Engineer: The target is exo-alpha-sialidase: MRIHLRATASLVALFTLSLTGCTAPAPPSTGTDHADVKPHVHAIVPAPGGDGFLLGTHDGLYTATAEGQLGARVGRDDLDAMGLTAVGGELIASGHPGARTPTELGEGNLGIIRSPDGGVTWEPVAFTGEKDFHALAAGPDGTLYGQATDNNVLLTSTDLGTTWTPTGAGLLVFGLAVDATGRIVASTQQGPQASTDGGRSFVPLPDAPTLYPIASSPDNQRLIGVDNDGTIWISTAGATQWVNVGTVHRAAQAITVTDTGDILVVDDSGLTLLPG

The starting minibinder is: DAARNFFFLLRMTVLEERGRPASRELLARVDRAYAAYRRGDLEGSMRLLREVQPLAYEASRRHKGSFSAFVAGVFAGEQVYALRRELERQRAQ

The predicted pose of the binder on its target:
């Protein structure tokens, strides 16, 4: 099966076209796939302190209801949220500023930014203007793990993203999730690998599927990911087995799972909720 | 700068283990897209990156287990969005 990343038919785009009436008497040049360039979703987190989800997109954060219905942009900020995770009721993110992003959050690269209010406002925390974290995950004790796009060094923080140190591992990580035992599961060039020593060393997981994206539930009891055939896999903390729980069209953009097992996945067809 | 860093990540993804490319075609297109970016030709860079996506996905499907090729396709798409935002920024001056 061919995996397709030209996600030009997002639910948001269809919704927008409906509001402009008929089937878009758009300017002639906008009748193509490029006329309605739609934000990709880079990450999904269950909303801290509430029901539903937050979507990190290339055009700001958006809400989604517990039923999987796309909502409004959070606040006015149009930042490109490449990495997004939740810890301690706050959001930790990285990526690139948008036109309405406050300039103190950095030029070019946001570094690590933090929001105490669900993404409405952000504070610069580390690496402002320097680093872009595409891989970013939180463990059960609030420890953060991340890898920036400019090297293959895995970094960790135990102070909510304020200071970061190398874990000791040097490998290219596409995605990260941490389970409730503290085990780090990484999607790497060599397939899935895991660390049980805080990211100092990694060993292969030969029985795990190769997953991108990958995420954990807020309580770290569930790990979830999508393989390159569009199969959705879930595992429980500490387990070696993964269970097929569904499929998506092509190249899932982002996925998450709640503490009750509800799954939200975004692909080129839009949002799909799979109840737990 | 953000775009340069992401090209680094994309190139590392195409090279796989021990610096061997998943496909010589993929590597060549990534390198040409980066060269266009360095010259300020954002439109040309985006066009070349759009060519990477189907080649990467085909390589991943044909060889089964070429996970880096699959991810390279994803990353090429992300880079197109990054370059489009840069182009829009330049037009807004």
């Amino acid at each position: 099966m061919r995996i397709h990343l030209r996600a030009t038919a997002s639910l948001v785009a269809l919704f927008t076209l409906s509001l402009t009436g008929c089937t878009a008497p758009a300017p002639p040049s906008t009748g193509t796939d490029h006329a309605d360039v739609k934000p990709h979703v880079h990450a999904i987190v269950p909303a801290p302190g509430g029901d539903g989800f937050l979507l990190g997109t290339h055009d700001g954060l958006y809400t989604a209801t517990a039923e999987g219905q796309l909502g409004a942009r959070v606040g006015r900020d149009d930042l490109d949220a490449m990495g997004l995770t939740a810890v301690g009721g706050e959001l930790i993110a990285s990526g690139h500023p948008g036109a309405r992003t406050p300039t103190e959050l950095g030029e070019g690269n946001l570094g690590i930014i933090r929001s105490p209010d669900g993404g409405v406002t952000w504070e610069p925390v580390a690496f402002t203007g320097e680093k872009d974290f595409h891989a970013l995950a939180a463990g059960p004790d609030g420890t953060l793990y991340g890898q920036a796009t400019d090297n293959n060094v895995l970094l960790t923080s135990t102070d909510l993203g304020t200071t970061w140190t190398p874990t000791g591992a040097g490998l290219l990580v596409f995605g990260l999730a941490v389970d409730a035992t503290g085990r780090i599961v990484a999607s790497t060039q060599q397939g899935p690998q895991a660390s049980t020593d805080g990211g100092r060393s990694f060993v292969p997981l030969p029985d795990a599927p190769t997953l991108y994206p990958i995420a954990s539930s807020p309580d770290n009891q569930r790990l979830i990911g999508v393989d390159n055939d569009g199969t959705i896999w879930i595992s429980t903390a500490g387990a070696t087995q993964w269970v097929n729980v569904g499929t998506v069209h092509r190249a899932a953009q982002a996925i998450t799972v709640t503490d009750t097992g509800d799954i939200l996945v975004v692909d080129d067809s839009g949002l799909t909720l799979l109840p737990g | 700068d953000a775009a340069r860093n992401f090209f680094f990540l994309l190139r590392m993804t195409v090279l796989e283990e021990r610096g061997r490319p998943a496909s010589r075609e993929l590597l060549a297109r990534v390198d040409r897209a980066y060269a266009a970016y360095r010259r300020g030709d954002l439109e040309g860079s985006m066009r070349l990156l759009r060519e990477v996506q189907p080649l990467a996905y085909e390589a991943s499907r044909r060889h089964k287990g070429s996970f880096s090729a699959f991810v390279a396709g994803v990353f090429a798409g992300e880079q197109v969005y990054a370059l489009r935002r840069e182009l829009e920024r330049q037009r807004a001056q």

Analyst: All structures and binding effects discussed here are predicted by computation, and none is measured in a laboratory.

Engineer: What does Glu17→Asp/Ala82→Thr do to the binder?

Analyst: It is predicted to boost binding and becomes the working design. Shortening loop residue 17 removes its packing against the target's Gln190, while Thr82 on helix 4 grazes target His96, where alanine had no stable contact. The binder shifts, and its Thr13 gains a backbone hydrogen bond to target Gln189. That bond may explain the gain, but neither substitution can be credited alone.

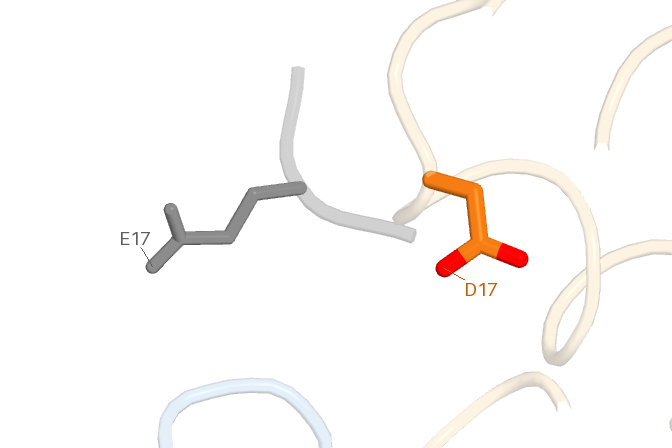
Glu17→Asp, with the old binder overlaid on the new pose, the old side chain gray and the new orange; target residues, otherwise blue, are too distant to appear. These views use one predicted model apiece and draw its polar contacts as dashes; the text counts only contacts that most of the models share.

Engineer: How about Phe70→Leu, on helix 4?

Analyst: Binding is predicted to weaken greatly, so Phe70 stays. Its ring rests against the target's Asn228 and Ala251, whereas leucine finds no lasting partner. The pose moves, and binder Thr13 loses its bond to target Gln189. Hydrophobicity alone seems insufficient here; the ring's reach and flat shape probably help seat the helix.

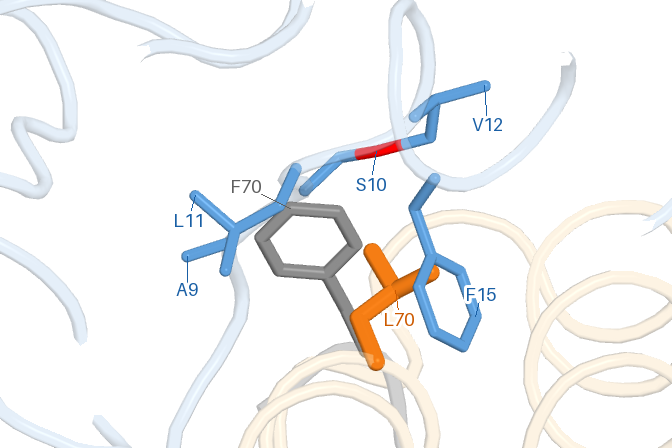
Phe70→Leu, with the old binder overlaid on the new pose, and target Ala9, Ser10, Leu11, Val12 and Phe15.

Engineer: What happens with Phe6→Gln/Gln53→Arg?

Analyst: This variant outperforms the working design in silico, and both substitutions carry forward. On helix 1, Phe6 simply packed against target His134. Glutamine keeps that packing and hydrogen-bonds to target His96 and His134, its amide being a natural partner for histidine ring nitrogens. On helix 3, the previously unengaged position 53 gains a salt bridge to target Asp268. Either polar addition could outweigh the packing lost between binder Arg85 and target Asp80.

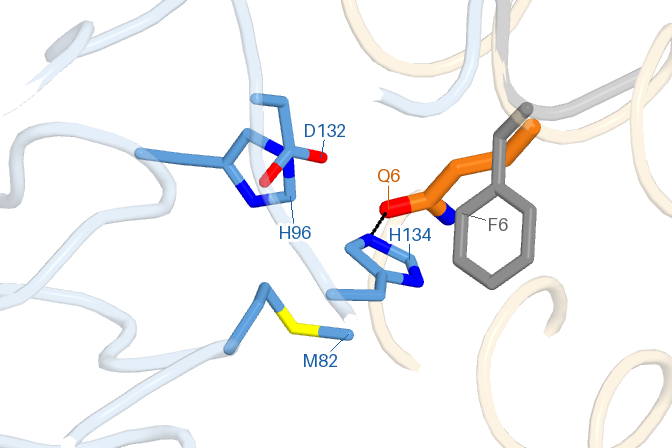
Phe6→Gln with target Met82, His96, Asp132 and His134.

Engineer: And Thr13→Trp, on helix 1?

Analyst: It is predicted to diminish binding and is dropped. Threonine lies against target Phe174 and bonds through its backbone to target Gln189. Tryptophan spreads over the target's Leu172, Phe174, Thr188 and Gln189, but that bond disappears. As the binder shifts, its Val71 and Val74 leave target Tyr212, Val74 meets target Phe174, and its Arg61 presses near the likewise positive target Arg250. The bulky ring apparently gains local contact at the expense of the fit along helix 4.

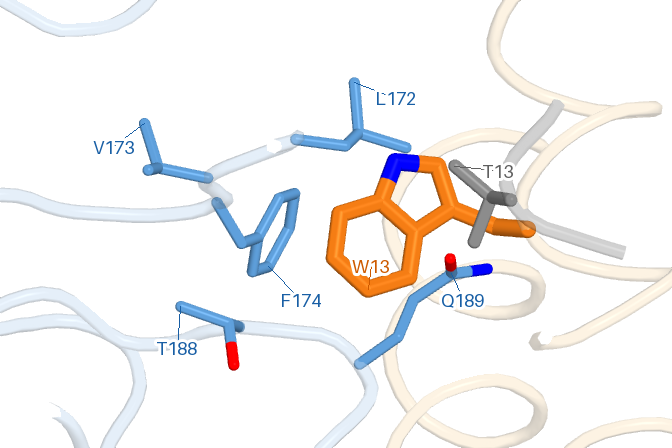
Thr13→Trp with target Leu172, Val173, Phe174, Thr188 and Gln189.

Engineer: How does Gln6→Met/Tyr57→Leu fare?

Analyst: It underperforms in silico, leaving the working design unchanged. Methionine still packs against target His134 but lacks glutamine's hydrogen bonds to that residue and target His96. On helix 3, position 57 merely trades faint contact with the target's Arg6 and Ala251 for faint contact with its Arg250. Losing the amide is the likelier cause, although the pair does not isolate it.

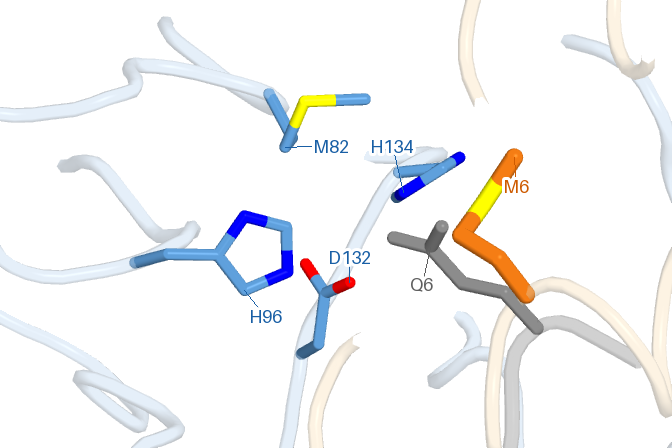
Gln6→Met with target Met82, His96, Asp132 and His134.

Engineer: What about Glu16→Val/Glu78→Phe?

Analyst: The pair is predicted to be strongly deleterious, and both glutamates remain. Loop residue 16 only skims target Gln189 in either form. On helix 4, Glu78 lies against target His42, while phenylalanine contacts target Met82 instead. The binder moves, separating its Val71 from target Tyr212. A carboxylate may suit the histidine's surroundings better than a large nonpolar ring, though Val16 could also contribute.

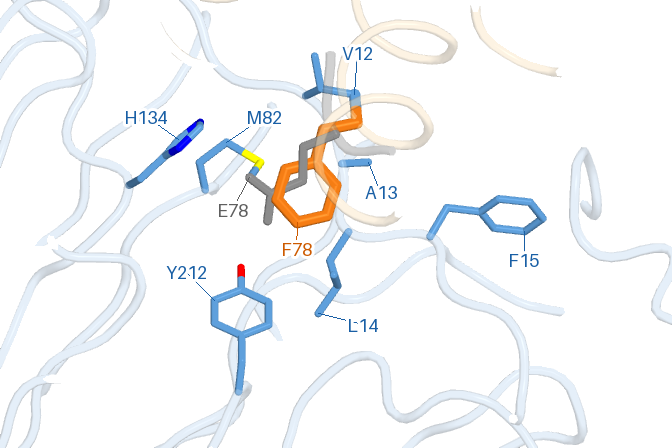
Glu78→Phe with target residues including Phe15, Met82, His134 and Tyr212.

Engineer: What comes of Asp1→Tyr/Thr82→Lys?

Analyst: It is predicted to weaken binding sharply and is set aside. At the binder's tip, Tyr1 packs against target Gly108, where aspartate brushed target Asn109. Lys82 reaches the target's His58 and Met82, whereas threonine only grazed its Asp80 and His96. However, the pose changes, and binder Gln6 loses both its hydrogen bonding and its packing at the histidines. The larger side chains may displace a more valuable interaction than any they add.

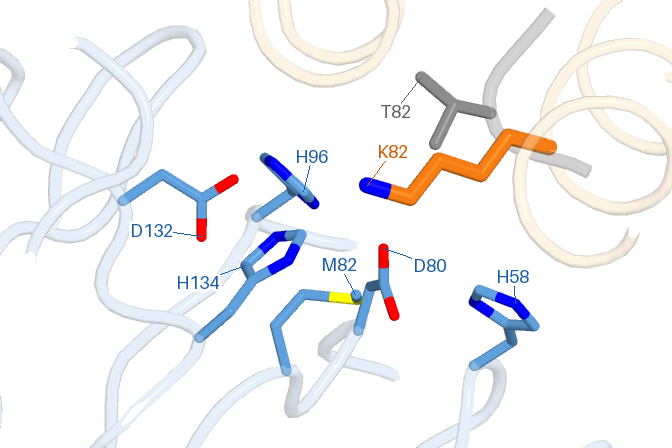
Thr82→Lys with target His58, Asp80, Met82, His96, Asp132 and His134.

Engineer: And Ser68→Ala, on helix 4?

Analyst: That is predicted to be neutral, so the working design keeps serine. Its hydroxyl hydrogen-bonds to target Gln189, while alanine makes only glancing contact with target Phe174. The bond seems to contribute little overall, perhaps because water can satisfy the same groups about as well.

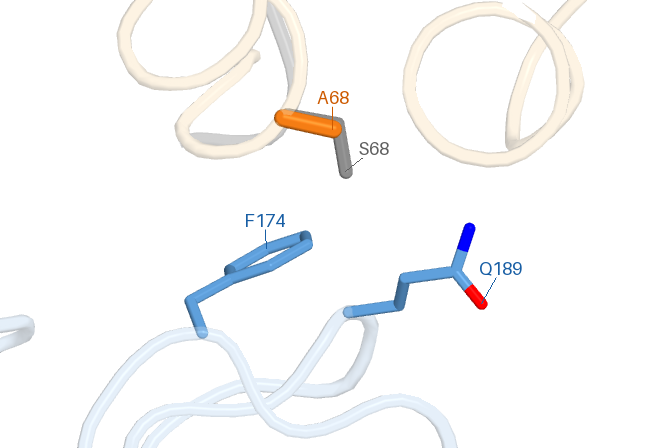
Ser68→Ala with target Phe174 and Gln189.

Engineer: How does Arg53→Tyr/Phe75→Leu compare?

Analyst: It underperforms the working design in silico and is not kept. Position 53 exchanges its salt bridge with target Asp268 for packing against target Gly31. On helix 4, Phe75 rested on target Phe174, but leucine leaves that ring and scarcely reaches target His134. The binder shifts, bringing its Phe70 against target Tyr212. That apparently fails to compensate for the missing aromatic contact, the missing charge pair, or both.

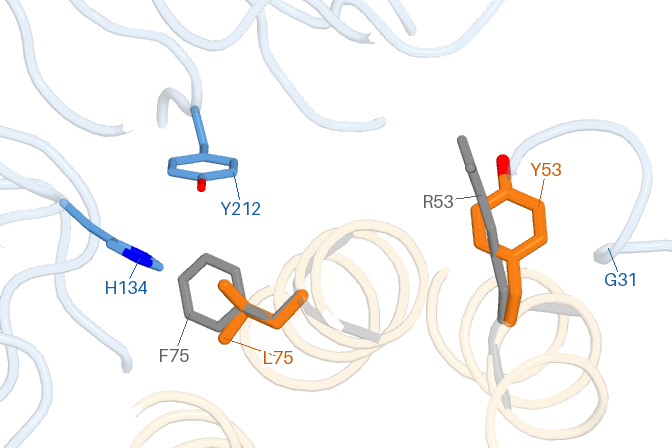
Arg53→Tyr/Phe75→Leu, with the old binder overlaid on the new pose, and target Gly31, His134 and Tyr212.

Engineer: What is the effect of Val71→Ala/Tyr81→Val?

Analyst: Binding is predicted to diminish greatly, and the variant is discarded. Both positions lie on helix 4, where Val71 nestles against the target's Phe174 and Tyr212, and Tyr81 against its His58. The variant cannot be placed reliably on the target, so its contacts are unknown. Shrinking both side chains plausibly removes support at separate points along the helix, but their shares cannot be separated.

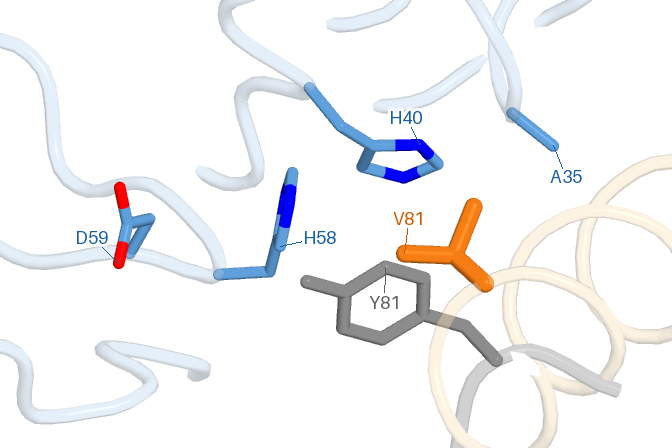
Tyr81→Val with target Ala35, His40, His58 and Asp59.

Engineer: What about Arg85→Lys, further along that helix?

Analyst: It performs about equally in silico, and arginine stays. Both side chains hydrogen-bond to the backbone of target His58 and Asp78. Backbone carbonyls can accept bonds from either group, which suggests that a long, positively charged donor is sufficient here.

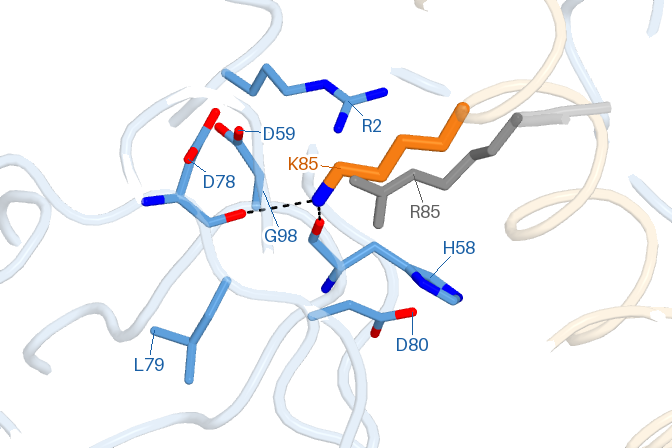
Arg85→Lys with target residues including His58, Asp59, Asp78 and Asp80.

Engineer: And Met12→Arg, on helix 1?

Analyst: It is predicted to strengthen binding and joins the working design. Methionine packed against target Leu172. Arginine instead lies along target Asn151 and hydrogen-bonds to target Asn152 and the backbone of target Thr149, while preserving its own backbone bond to target Gln189. Its long chain and guanidinium tip appear well suited to this polar loop. The gain comes even though binder Arg61 now approaches the positive target Arg250.

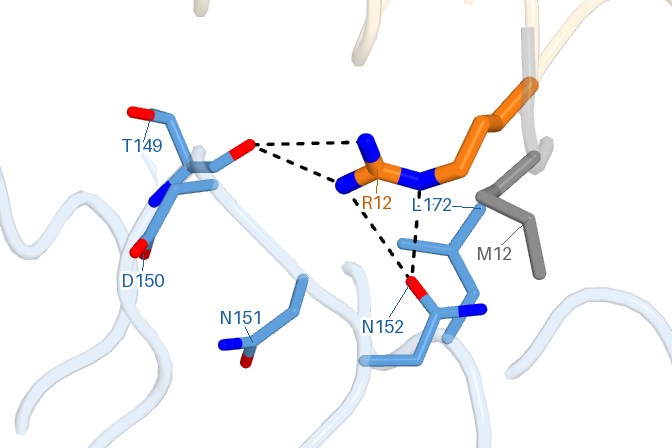
Met12→Arg with target Thr149, Asp150, Asn151, Asn152 and Leu172.

Engineer: What does Arg53→Tyr/Gln79→Ser do?

Analyst: It is predicted to be deleterious, so neither substitution is retained. In the current working design, Arg53 no longer has a stable target partner; tyrosine finds target Pro28 and Thr30. Position 79 on helix 4 makes no lasting contact either way. The binder shifts, and its Asn5 gains hydrogen bonds to the target's Asn109 and Asp132 and packing against its Thr149. Meanwhile, binder Gln6 loses its hold on target His96 and His134, which may again cost more than the new contacts return.

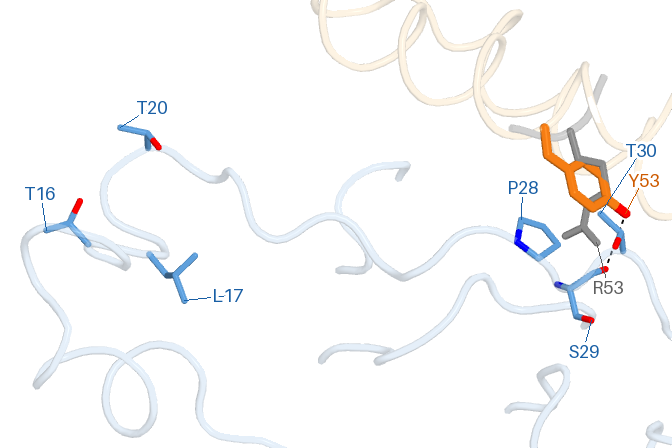
Arg53→Tyr with target residues including Pro28, Ser29 and Thr30.

Engineer: How about Asn5→Ser, on helix 1?

Analyst: Predicted binding is essentially unchanged, and asparagine remains. Packing against target Asp150 gives way to a hydrogen bond with target Thr149, and a shift in pose takes binder Arg61 away from target Arg250. This looks like an even exchange between small polar residues, though the contacts do not explain why separating the like charges brings no gain.

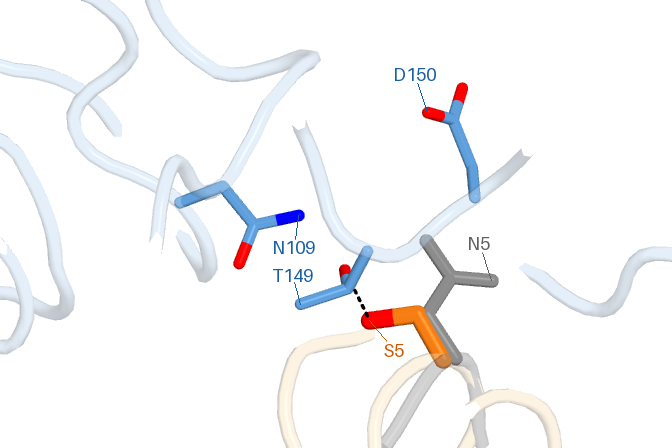
Asn5→Ser with target Asn109, Thr149 and Asp150.

Engineer: Which design is best overall?

Analyst: The one carrying Phe6→Gln/Met12→Arg/Glu17→Asp/Gln53→Arg/Ala82→Thr. It far outperforms the starting design in silico, and its interface is predicted with confidence.

Its sequence is: DAARNQFFLLRRTVLEDRGRPASRELLARVDRAYAAYRRGDLEGSMRLLREVRPLAYEASRRHKGSFSAFVAGVFAGEQVYTLRRELERQRAQ

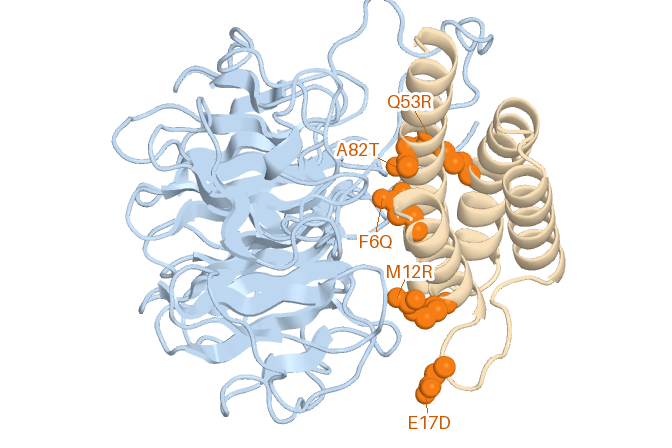
The whole final complex, with the target pale blue, the binder pale orange and side chains that differ from the start as orange spheres.

Engineer: What does this target want from a binder?

Analyst: The predictions favor a hydrophobic face on helix 4 with polar contacts around it. The binder's Phe67, Val71, Val74 and Phe75 cover the target patch around Phe174 and Tyr212, while its Phe70 meets target Asn228. The case for an aromatic ring is clearest at position 70. Evidence for Val71, Phe75 and Tyr81, which lies against target His40 and His58, comes from paired substitutions.

On helix 1, they favor hydrogen-bonding side chains: arginine at 12 for the target loop from Thr149 to Asn152, and probably glutamine at 6 for target His96 and His134. Compact threonine suits position 13. Back on helix 4, Glu78 hydrogen-bonds to target His42, and either arginine or lysine at 85 reaches the target backbone. Binder Arg50 and Arg84 form salt bridges with target Asp33, though no variant tests them, and positions 5 and 68 tolerate the small replacements tried.

The predictions argue against trimming the helix 4 packing residues, removing the amide at 6, or adding bulk at 13 and possibly at 78 or 82. New local contacts tend not to pay when they come with a shift that pulls binder Gln6 off the target histidines or binder Val71 off target Tyr212.